Biochemist: The target is an addiction module antidote protein of the HigA family.

Target sequence: MNSLRNKNRKPTHPGAILREDALPELGITQGEFADRLGVSRRTVSEILHERRPVTPDMAIRLGKLLGNGAGLWLRMQQSVDVWTLEQQGDYAHIRQLKAA

Starting nanobody, numbered sequentially along its chain: EVQLLESGGGEVQPGGSLRLSCAASGFTISKYVTSWYRQAPGKQREWVSVITESGNTFYAESVKGRFTISRDNAKNTLYLQMSSLRAEDTAVYYCARRLSWFNPNSVDSWGQGTLVTVKP

Computed backbone of the complex, before any changes:
């Protein structure tokens, strides 16, 4: 895991980066962004509001459109997903295997 | 007119910590993308970390979990908190102002640099 962040703080969702940094820097509307990504306006809106995850398909689209690759988007989403599951789930029953 | 002045470099033992500062003048730090780079002897300058206008942060894989970028808008100052330092972190560290968070090559102003030496 790449994060040494405070485990009580939600990692930044990729939608937040798009909403707060990418779209303002590009100066385009959500509708125009959706058109360029080849997805519906609803899909973009749900990602920007952090209600929909960035899937591998979307990460590829974003990485190509913005020129910064799919990996950045996938790593951000992975951090959010792992954090969310660890906050909600009980994994204490899983024990590390010991080497002999 | 735009100036970036780094400070806080020095010698440190492996595993140690340092905080670098970059005092900005001639612009408002919160209105720009600002970033740290470093250049080890005999190597090309490489990107270390960036903070966006909105305050989101990104790190090079080699420093994730050990370095933290931050800023104090009231002091117009950028910081790099470095911990768990290793010999390979030895470099001159540069503060930079960028035109774009997408493009690490969009630097339009560099600082003079501050030397960090991690003793073997």
């Amino acid at each position: 895991m790449n994060s040494l962040r405070n485990k009580n703080r939600k990692p930044t969702h990729p939608g937040a980066i798009l909403r707060e940094d990418a779209l303002p820097e590009l100066g385009i509307t959500q509708g125009e962004f959706a058109d360029r990504l080849g997805v519906s306006r609803r899909t973009v809106s749900e990602i920007l509001h952090e209600r929909r995850p960035v899937t591998p398909d979307m990460a590829i689209r974003l990485g190509k459109l913005l020129g910064n690759g799919a990996g950045l988007w996938l790593r951000m989403q992975q951090s959010v997903d792992v954090w969310t599951l660890e906050q909600q789930g009980d994994y204490a029953h899983i024990r590390q295997l010991k080497a002999a | 007119e735009v100036q970036l002045l780094e400070s806080g470099g020095g010698e440190v033992q492996p595993g140690g910590s340092l905080r670098l500062s970059c005092a900005a003048s001639g612009f408002t730090i919160s209105k720009y993308v600002t970033s740290w780079y470093r250049q080890a002897p005999g190597k090309q300058r490489e990107w270390v970390s960036v903070i966006t206008e909105s305050g989101n942060t990104f790190y090079a894989e080699s420093v994730k979990g050990r370095f933290t970028i931050s800023r104090d808008n009231a002091k117009n100052t950028l910081y790099l908190q470095m911990s768990s330092l290793r010999a390979e972190d030895t470099a001159v560290y540069y503060c930079a102002r960028r035109l774009s968070w997408f493009n690490p090559n969009s630097v339009d102003s560099w600082g003079q640099g501050t030397l960090v030496t991690v003793k073997p």

Structural biologist: Every structure and binding change here is computed rather than measured, reflecting how a prediction model rates each variant's interface.

Biochemist: Does E to K at position 53, in the binder's CDR2, do anything to binding at all?

Structural biologist: Yes, it strengthens predicted binding. The starting design has no reliable placement on the target, whereas this variant settles with K53 just grazing target D21. Removing a negative charge beside that aspartate plausibly relieves repulsion. This becomes the current lead.

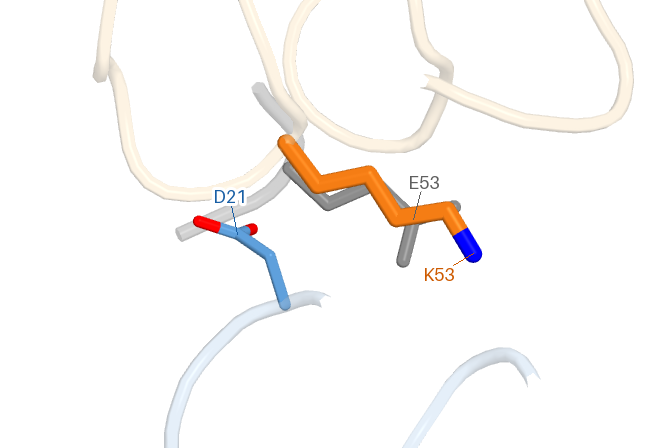
E to K at position 53 near target D21, with the old side chain gray, the new one orange and target residues blue. The close-ups each come from a single predicted structure, whose polar contacts are dashed; the description keeps to bonds found in a majority of the models.

Biochemist: Does T to Y at position 52, next door, make the binder less effective?

Structural biologist: Yes, it is predicted to be less effective. Threonine hydrogen-bonds to target D21 and rests against it. Tyrosine touches target I17 and D21 but lacks that bond, and the binder shifts, perhaps to accommodate the ring. New contacts form with target T12 and S79, but binder F58 leaves target I17 and CDR3 loses its hydrogen bonds to target E25. Threonine stays.

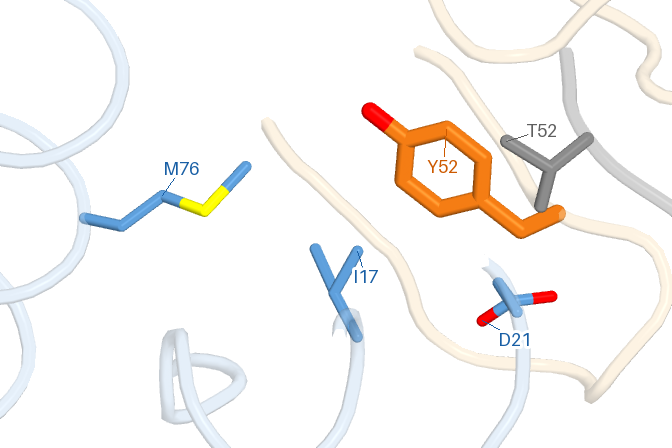
T to Y at position 52, with target I17, D21 and M76.

Biochemist: Rate T to R at position 52, plus S to N at position 100 in CDR3, as positive, negative or null for affinity.

Structural biologist: Strongly negative, the model predicts. The current lead hydrogen-bonds to target D21 through T52 and to target E25 through S100, but this variant cannot be placed reliably. The pair alone doesn't reveal which substitution is responsible, and it is dropped.

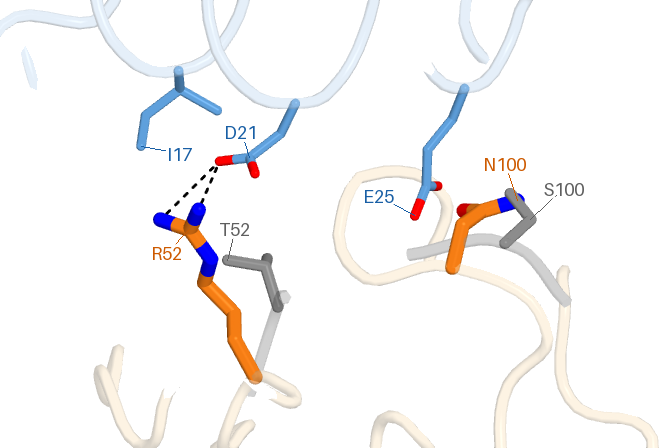
T to R at position 52 and S to N at position 100, with target I17, D21 and E25.

Biochemist: Weaker or stronger: T to S at position 52 with N to H at position 56, both in CDR2?

Structural biologist: Stronger, as modelled. Serine keeps the hydrogen bond to target D21. Histidine gives up asparagine's bond to D21 but still lies against target I17, and it now touches target T12 and hydrogen-bonds to T12 and E20. Its ring offers both a flat surface and polar nitrogens, though the credit can't be divided between the substitutions. Both enter the current lead.

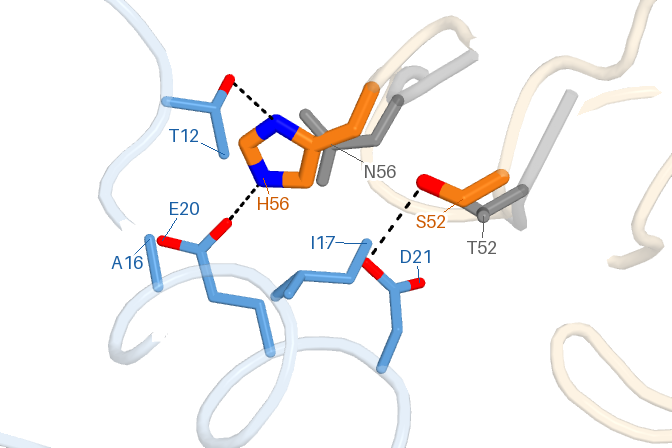
N to H at position 56 and T to S at position 52, with target T12, A16, I17, E20 and D21.

Biochemist: Would S to G at position 54, in the same loop, tighten or loosen the grip?

Structural biologist: Loosen it, by prediction. Serine bonds to target D21 through both backbone and hydroxyl, and glycine retains only the backbone bond. Binder F102 gains contact with target A22, apparently too little to make up for the hydroxyl. Serine stays.

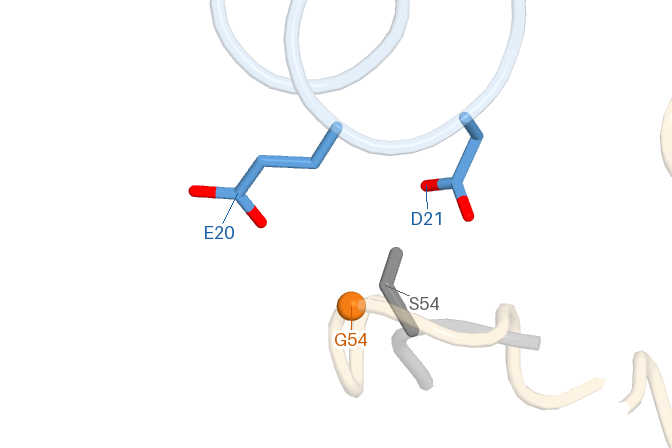
S to G at position 54, with target E20 and D21.

Biochemist: Classify binding with H to V at position 56 as increased, decreased or unchanged.

Structural biologist: Greatly decreased, in the model. Valine still sits against target T12 and I17 but cannot make histidine's hydrogen bonds to T12 and E20. Binder S54 also loses its backbone bond to target D21. Nonpolar contact alone seems insufficient here, and histidine remains.

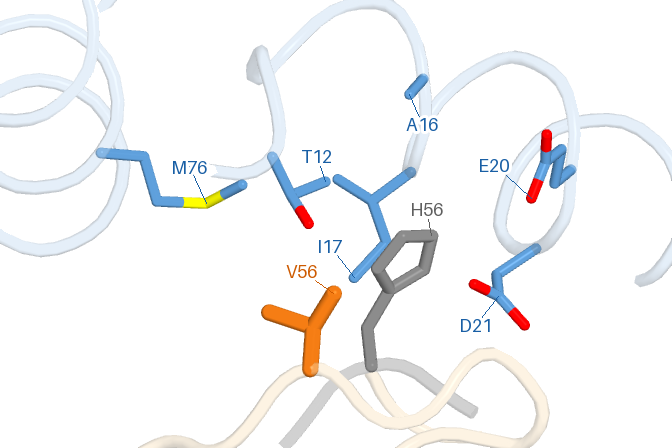
H to V at position 56, with target T12, A16, I17, E20, D21 and M76.

Biochemist: Does S to E at position 54 affect binding at all?

Structural biologist: Yes, it sharply weakens predicted binding, and no dependable bound arrangement emerges. A likely reason is that glutamate puts a longer, negative side chain where serine bonds to target D21, with target E20 also nearby. The current lead stands.

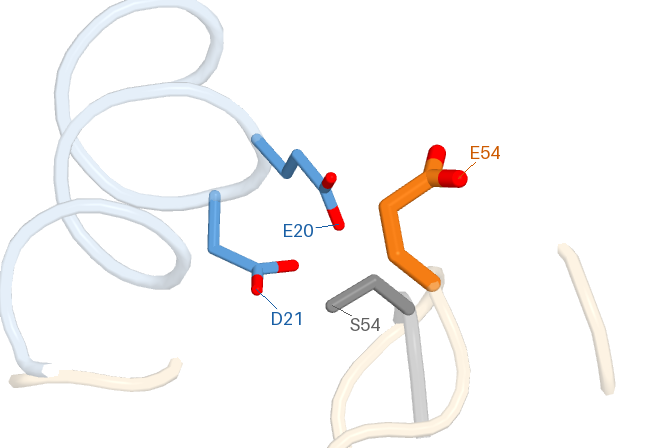
S to E at position 54, with target E20 and D21.

Biochemist: Does S to T at position 52, with F to A at position 102 in CDR3, render the binder less effective?

Structural biologist: Yes, less effective by prediction. Threonine preserves the hydrogen bond to target D21 and adds some packing. Phenylalanine lies against target E25, L26 and L66, while alanine only brushes L66 and N68. Uncovering the leucines is a plausible cost, but this variant doesn't isolate it. Neither substitution is kept.

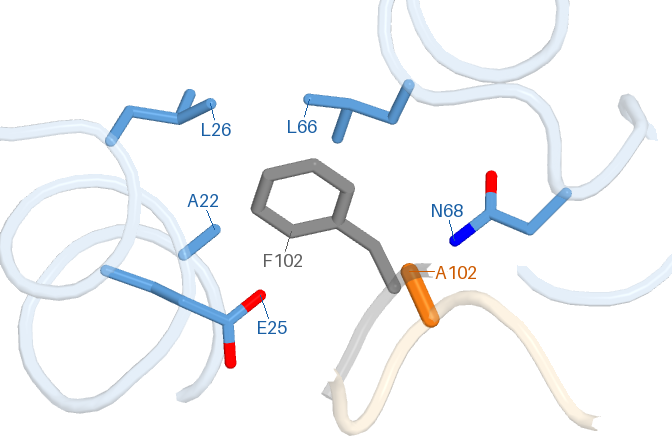
F to A at position 102, with target A22, E25, L26, L66 and N68.

Biochemist: Positive, negative or null for affinity: V to I at position 33 in CDR1, with W to G at position 101 in CDR3?

Structural biologist: Strongly negative, as computed. Valine has no consistent target contact, and isoleucine hardly reaches target E25. Glycine keeps the backbone bond to E25 but loses tryptophan's packing against target I17, L72 and W73. Binder H56 also loses its bond to target T12, while binder F102 picks up target A22. I suspect the missing indole ring, though the substitutions come together. Both are dropped.

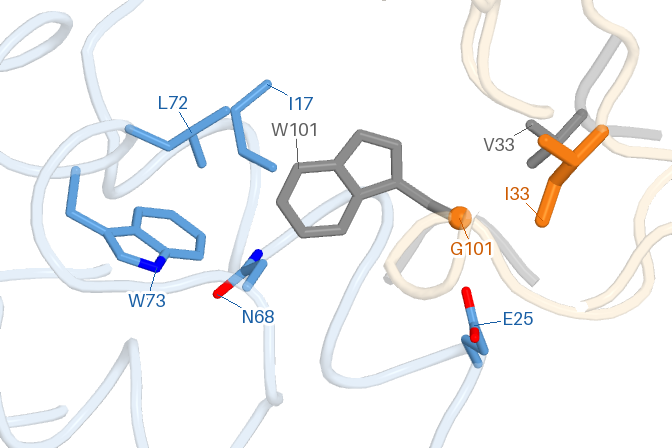
W to G at position 101 and V to I at position 33, with target I17, E25, N68, L72 and W73.

Biochemist: Weaker or stronger: the binder with K to F at position 53?

Structural biologist: Weaker, the model says. In the current lead, K53 hydrogen-bonds to target D21 through its backbone. Phenylalanine loses that bond and merely skims target E20 and D21. This acidic patch probably suits a positive side chain better than a nonpolar ring. Lysine stays.

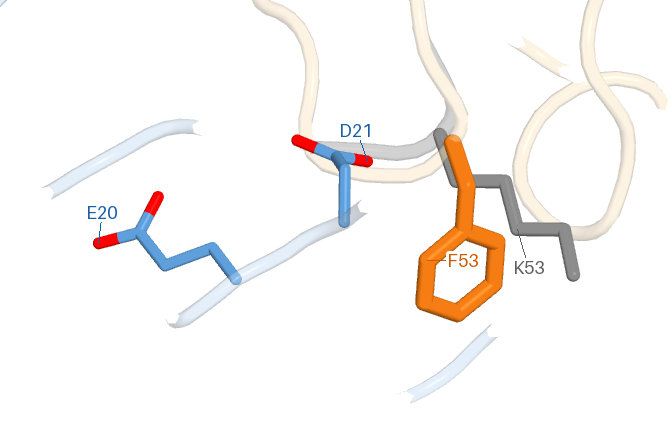
K to F at position 53, with target E20 and D21.

Biochemist: Would S to Y at position 54 tighten or loosen the hold?

Structural biologist: It is expected to loosen it greatly. Serine's bonds to target D21 give way to an uncertain placement of the whole binder. Tyrosine has a hydroxyl too, but its bulky ring presumably carries it too far out to do the same job. Serine remains.

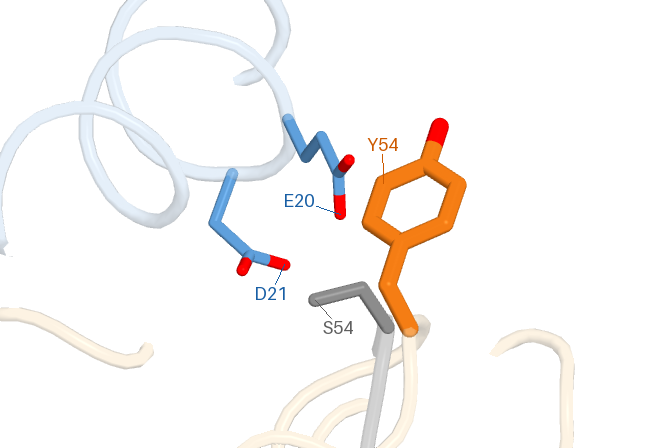
S to Y at position 54, with target E20 and D21.

Biochemist: Is binding increased, decreased or unchanged by S to N at position 100 alone?

Structural biologist: Increased, in the prediction. Serine's hydrogen bond to target E25 is replaced by asparagine resting against that residue, and binder F102 trades contact with target E25 for A22. Those contacts don't clearly explain the gain. It does cast suspicion on the arginine in the earlier pairing, although the background differs. N100 joins the current lead.

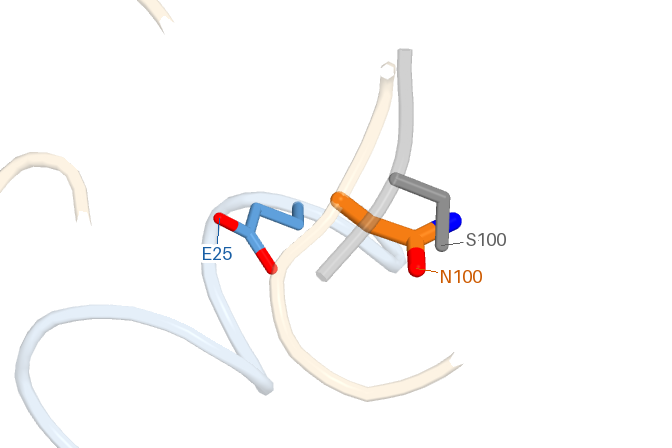
S to N at position 100, with target E25.

Biochemist: Does F to M at position 58, in CDR2, do anything to binding?

Structural biologist: Yes, it weakens modelled binding. Phenylalanine covers target I17 and M76, whereas methionine keeps M76 but touches L72 instead of I17. Both are hydrophobic, so shape and contact with I17 may be what matters. Phenylalanine stays.

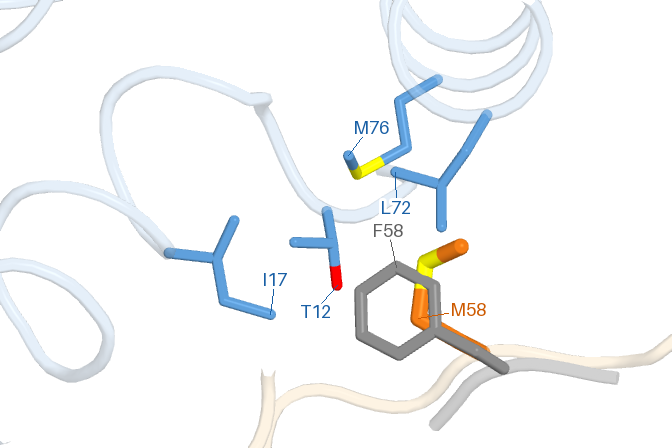
F to M at position 58, with target T12, I17, L72 and M76.

Biochemist: Does S to M at position 52 leave the binder less effective?

Structural biologist: Yes, far less effective, as predicted. Methionine touches target D21 without serine's hydrogen bond, and binder K53 loses its backbone bond there too. Binder framework residue E61 loses its packing and salt bridge with target R75. Binder W101 gains contact with target D21, but the long side chain seems to disrupt more than that repays. It isn't kept.

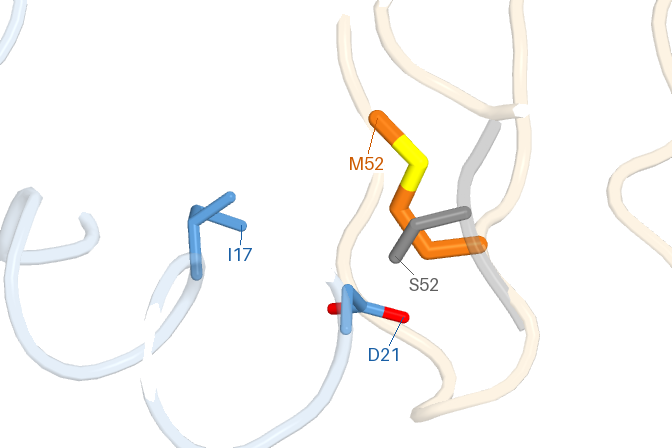
S to M at position 52, with target I17 and D21.

Biochemist: Rate S to E at position 52, with F to V at position 102, as positive, negative or null.

Structural biologist: Strongly negative for predicted affinity, with no trustworthy placement. Glutamate could repel target D21, which serine bonds to, and valine may be too short to replace phenylalanine against target A22, L26 and L66. Either or both could be responsible. The current lead is unchanged.

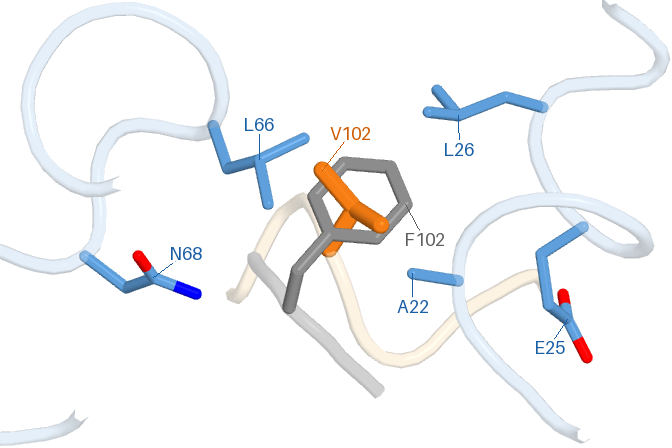
F to V at position 102, with target A22, E25, L26, L66 and N68.

Biochemist: Weaker or stronger: S to Y at position 54, now that the binder carries N100?

Structural biologist: Much weaker, by prediction. Again the model finds no convincing placement once tyrosine replaces the serine bonded to target D21. The CDR3 change doesn't rescue what looks like a size problem in CDR2, so serine stays.

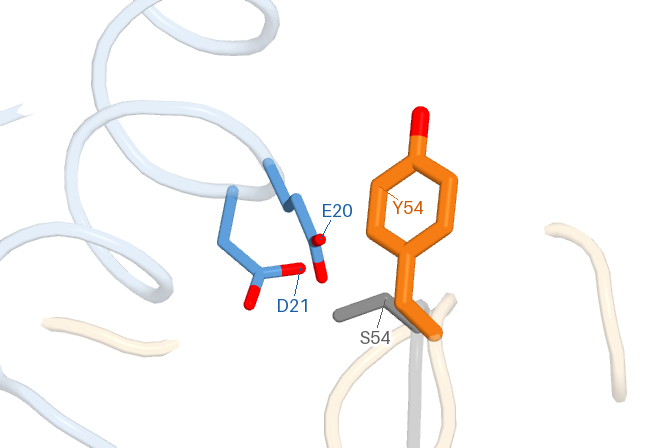
S to Y at position 54, with target E20 and D21.

Biochemist: Would F to M at position 58, with N to S at position 100, tighten or loosen the grip?

Structural biologist: Loosen it greatly, in the model. Methionine again exchanges target I17 for L72, and serine recovers its bond to target E25. Binder K53 loses its backbone bond to target D21, and binder W101 leaves target L72. Binder F102 moves from target A22 to E25, while binder H56 gains target A16. The drop is larger than with methionine alone, which supports keeping N100 as well as F58.

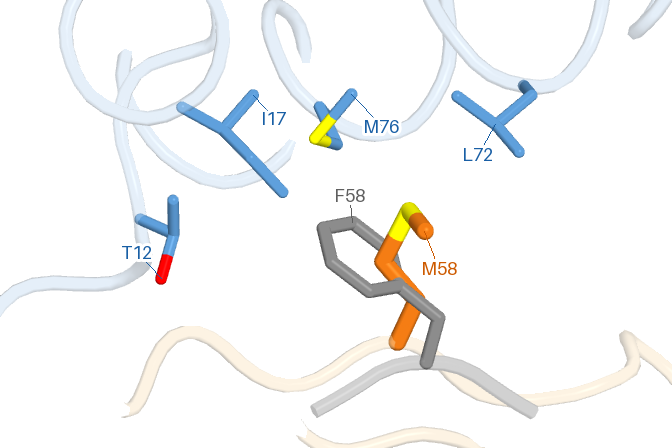
F to M at position 58, with target T12, I17, L72 and M76.

Biochemist: Classify binding with F to W at position 58 and L to H at position 99 in CDR3: increased, decreased or unchanged?

Structural biologist: Greatly decreased, as computed. Tryptophan reaches target L72, R75 and M76 but, like methionine, lacks phenylalanine's contact with I17. Leucine has no regular target partner, and histidine only grazes target E25. Binder W101 also loses contact with target A22. The two effects can't be separated, and neither substitution is retained.

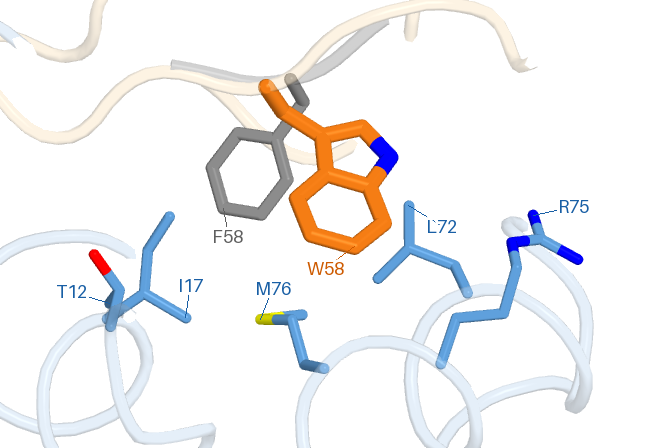
F to W at position 58, with target T12, I17, L72, R75 and M76.

Biochemist: Which variant ranks highest overall?

Structural biologist: The one carrying S52, K53, H56 and N100. It is predicted to bind far better than the start, with a confidently modelled interface.

Its sequence: EVQLLESGGGEVQPGGSLRLSCAASGFTISKYVTSWYRQAPGKQREWVSVISKSGHTFYAESVKGRFTISRDNAKNTLYLQMSSLRAEDTAVYYCARRLNWFNPNSVDSWGQGTLVTVKP

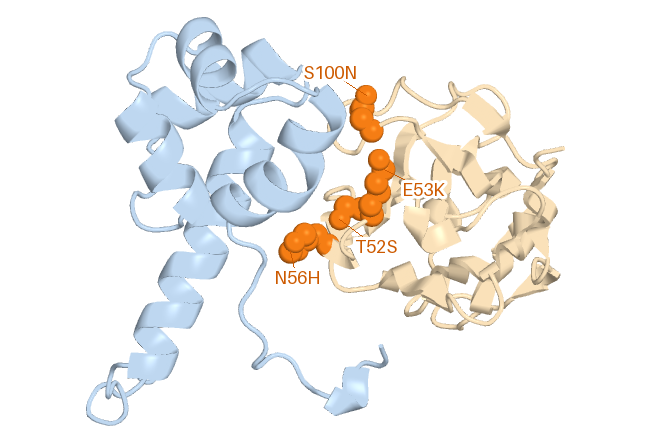
The whole final complex, with the target pale blue, the binder pale orange and side chains that differ from the start as orange spheres.

Biochemist: What does this target want from a binder?

Structural biologist: The predictions favor hydrogen bonds to the acidic residues of a mostly helical site, alongside aromatic cover for its hydrophobic ones. In CDR2, serines at 52 and 54 and the backbones of 53 and 54 converge on target D21. Lysine is preferred at 53, and histidine at 56 links target T12 and E20 while resting on I17.

Phenylalanine at binder position 58 covers target I17 and M76. In CDR3, W101 spans target I17, A22, L72, W73 and M76 and bonds to E25 through its backbone, while binder F102 covers target A22, L26 and L66. Both CDR3 rings look worth keeping, though they are only ever replaced alongside another substitution. Asparagine is favored over serine at binder position 100, beside target E25. In the framework, E61 forms a salt bridge with target R75, although binder K64 puts a like charge near that arginine.

The predictions argue against acidic or bulky side chains at binder positions 52 and 54, glycine at 54, glutamate or phenylalanine at 53, and a purely nonpolar residue such as valine at 56. At 58, they disfavor replacements that give up target I17, even hydrophobic ones.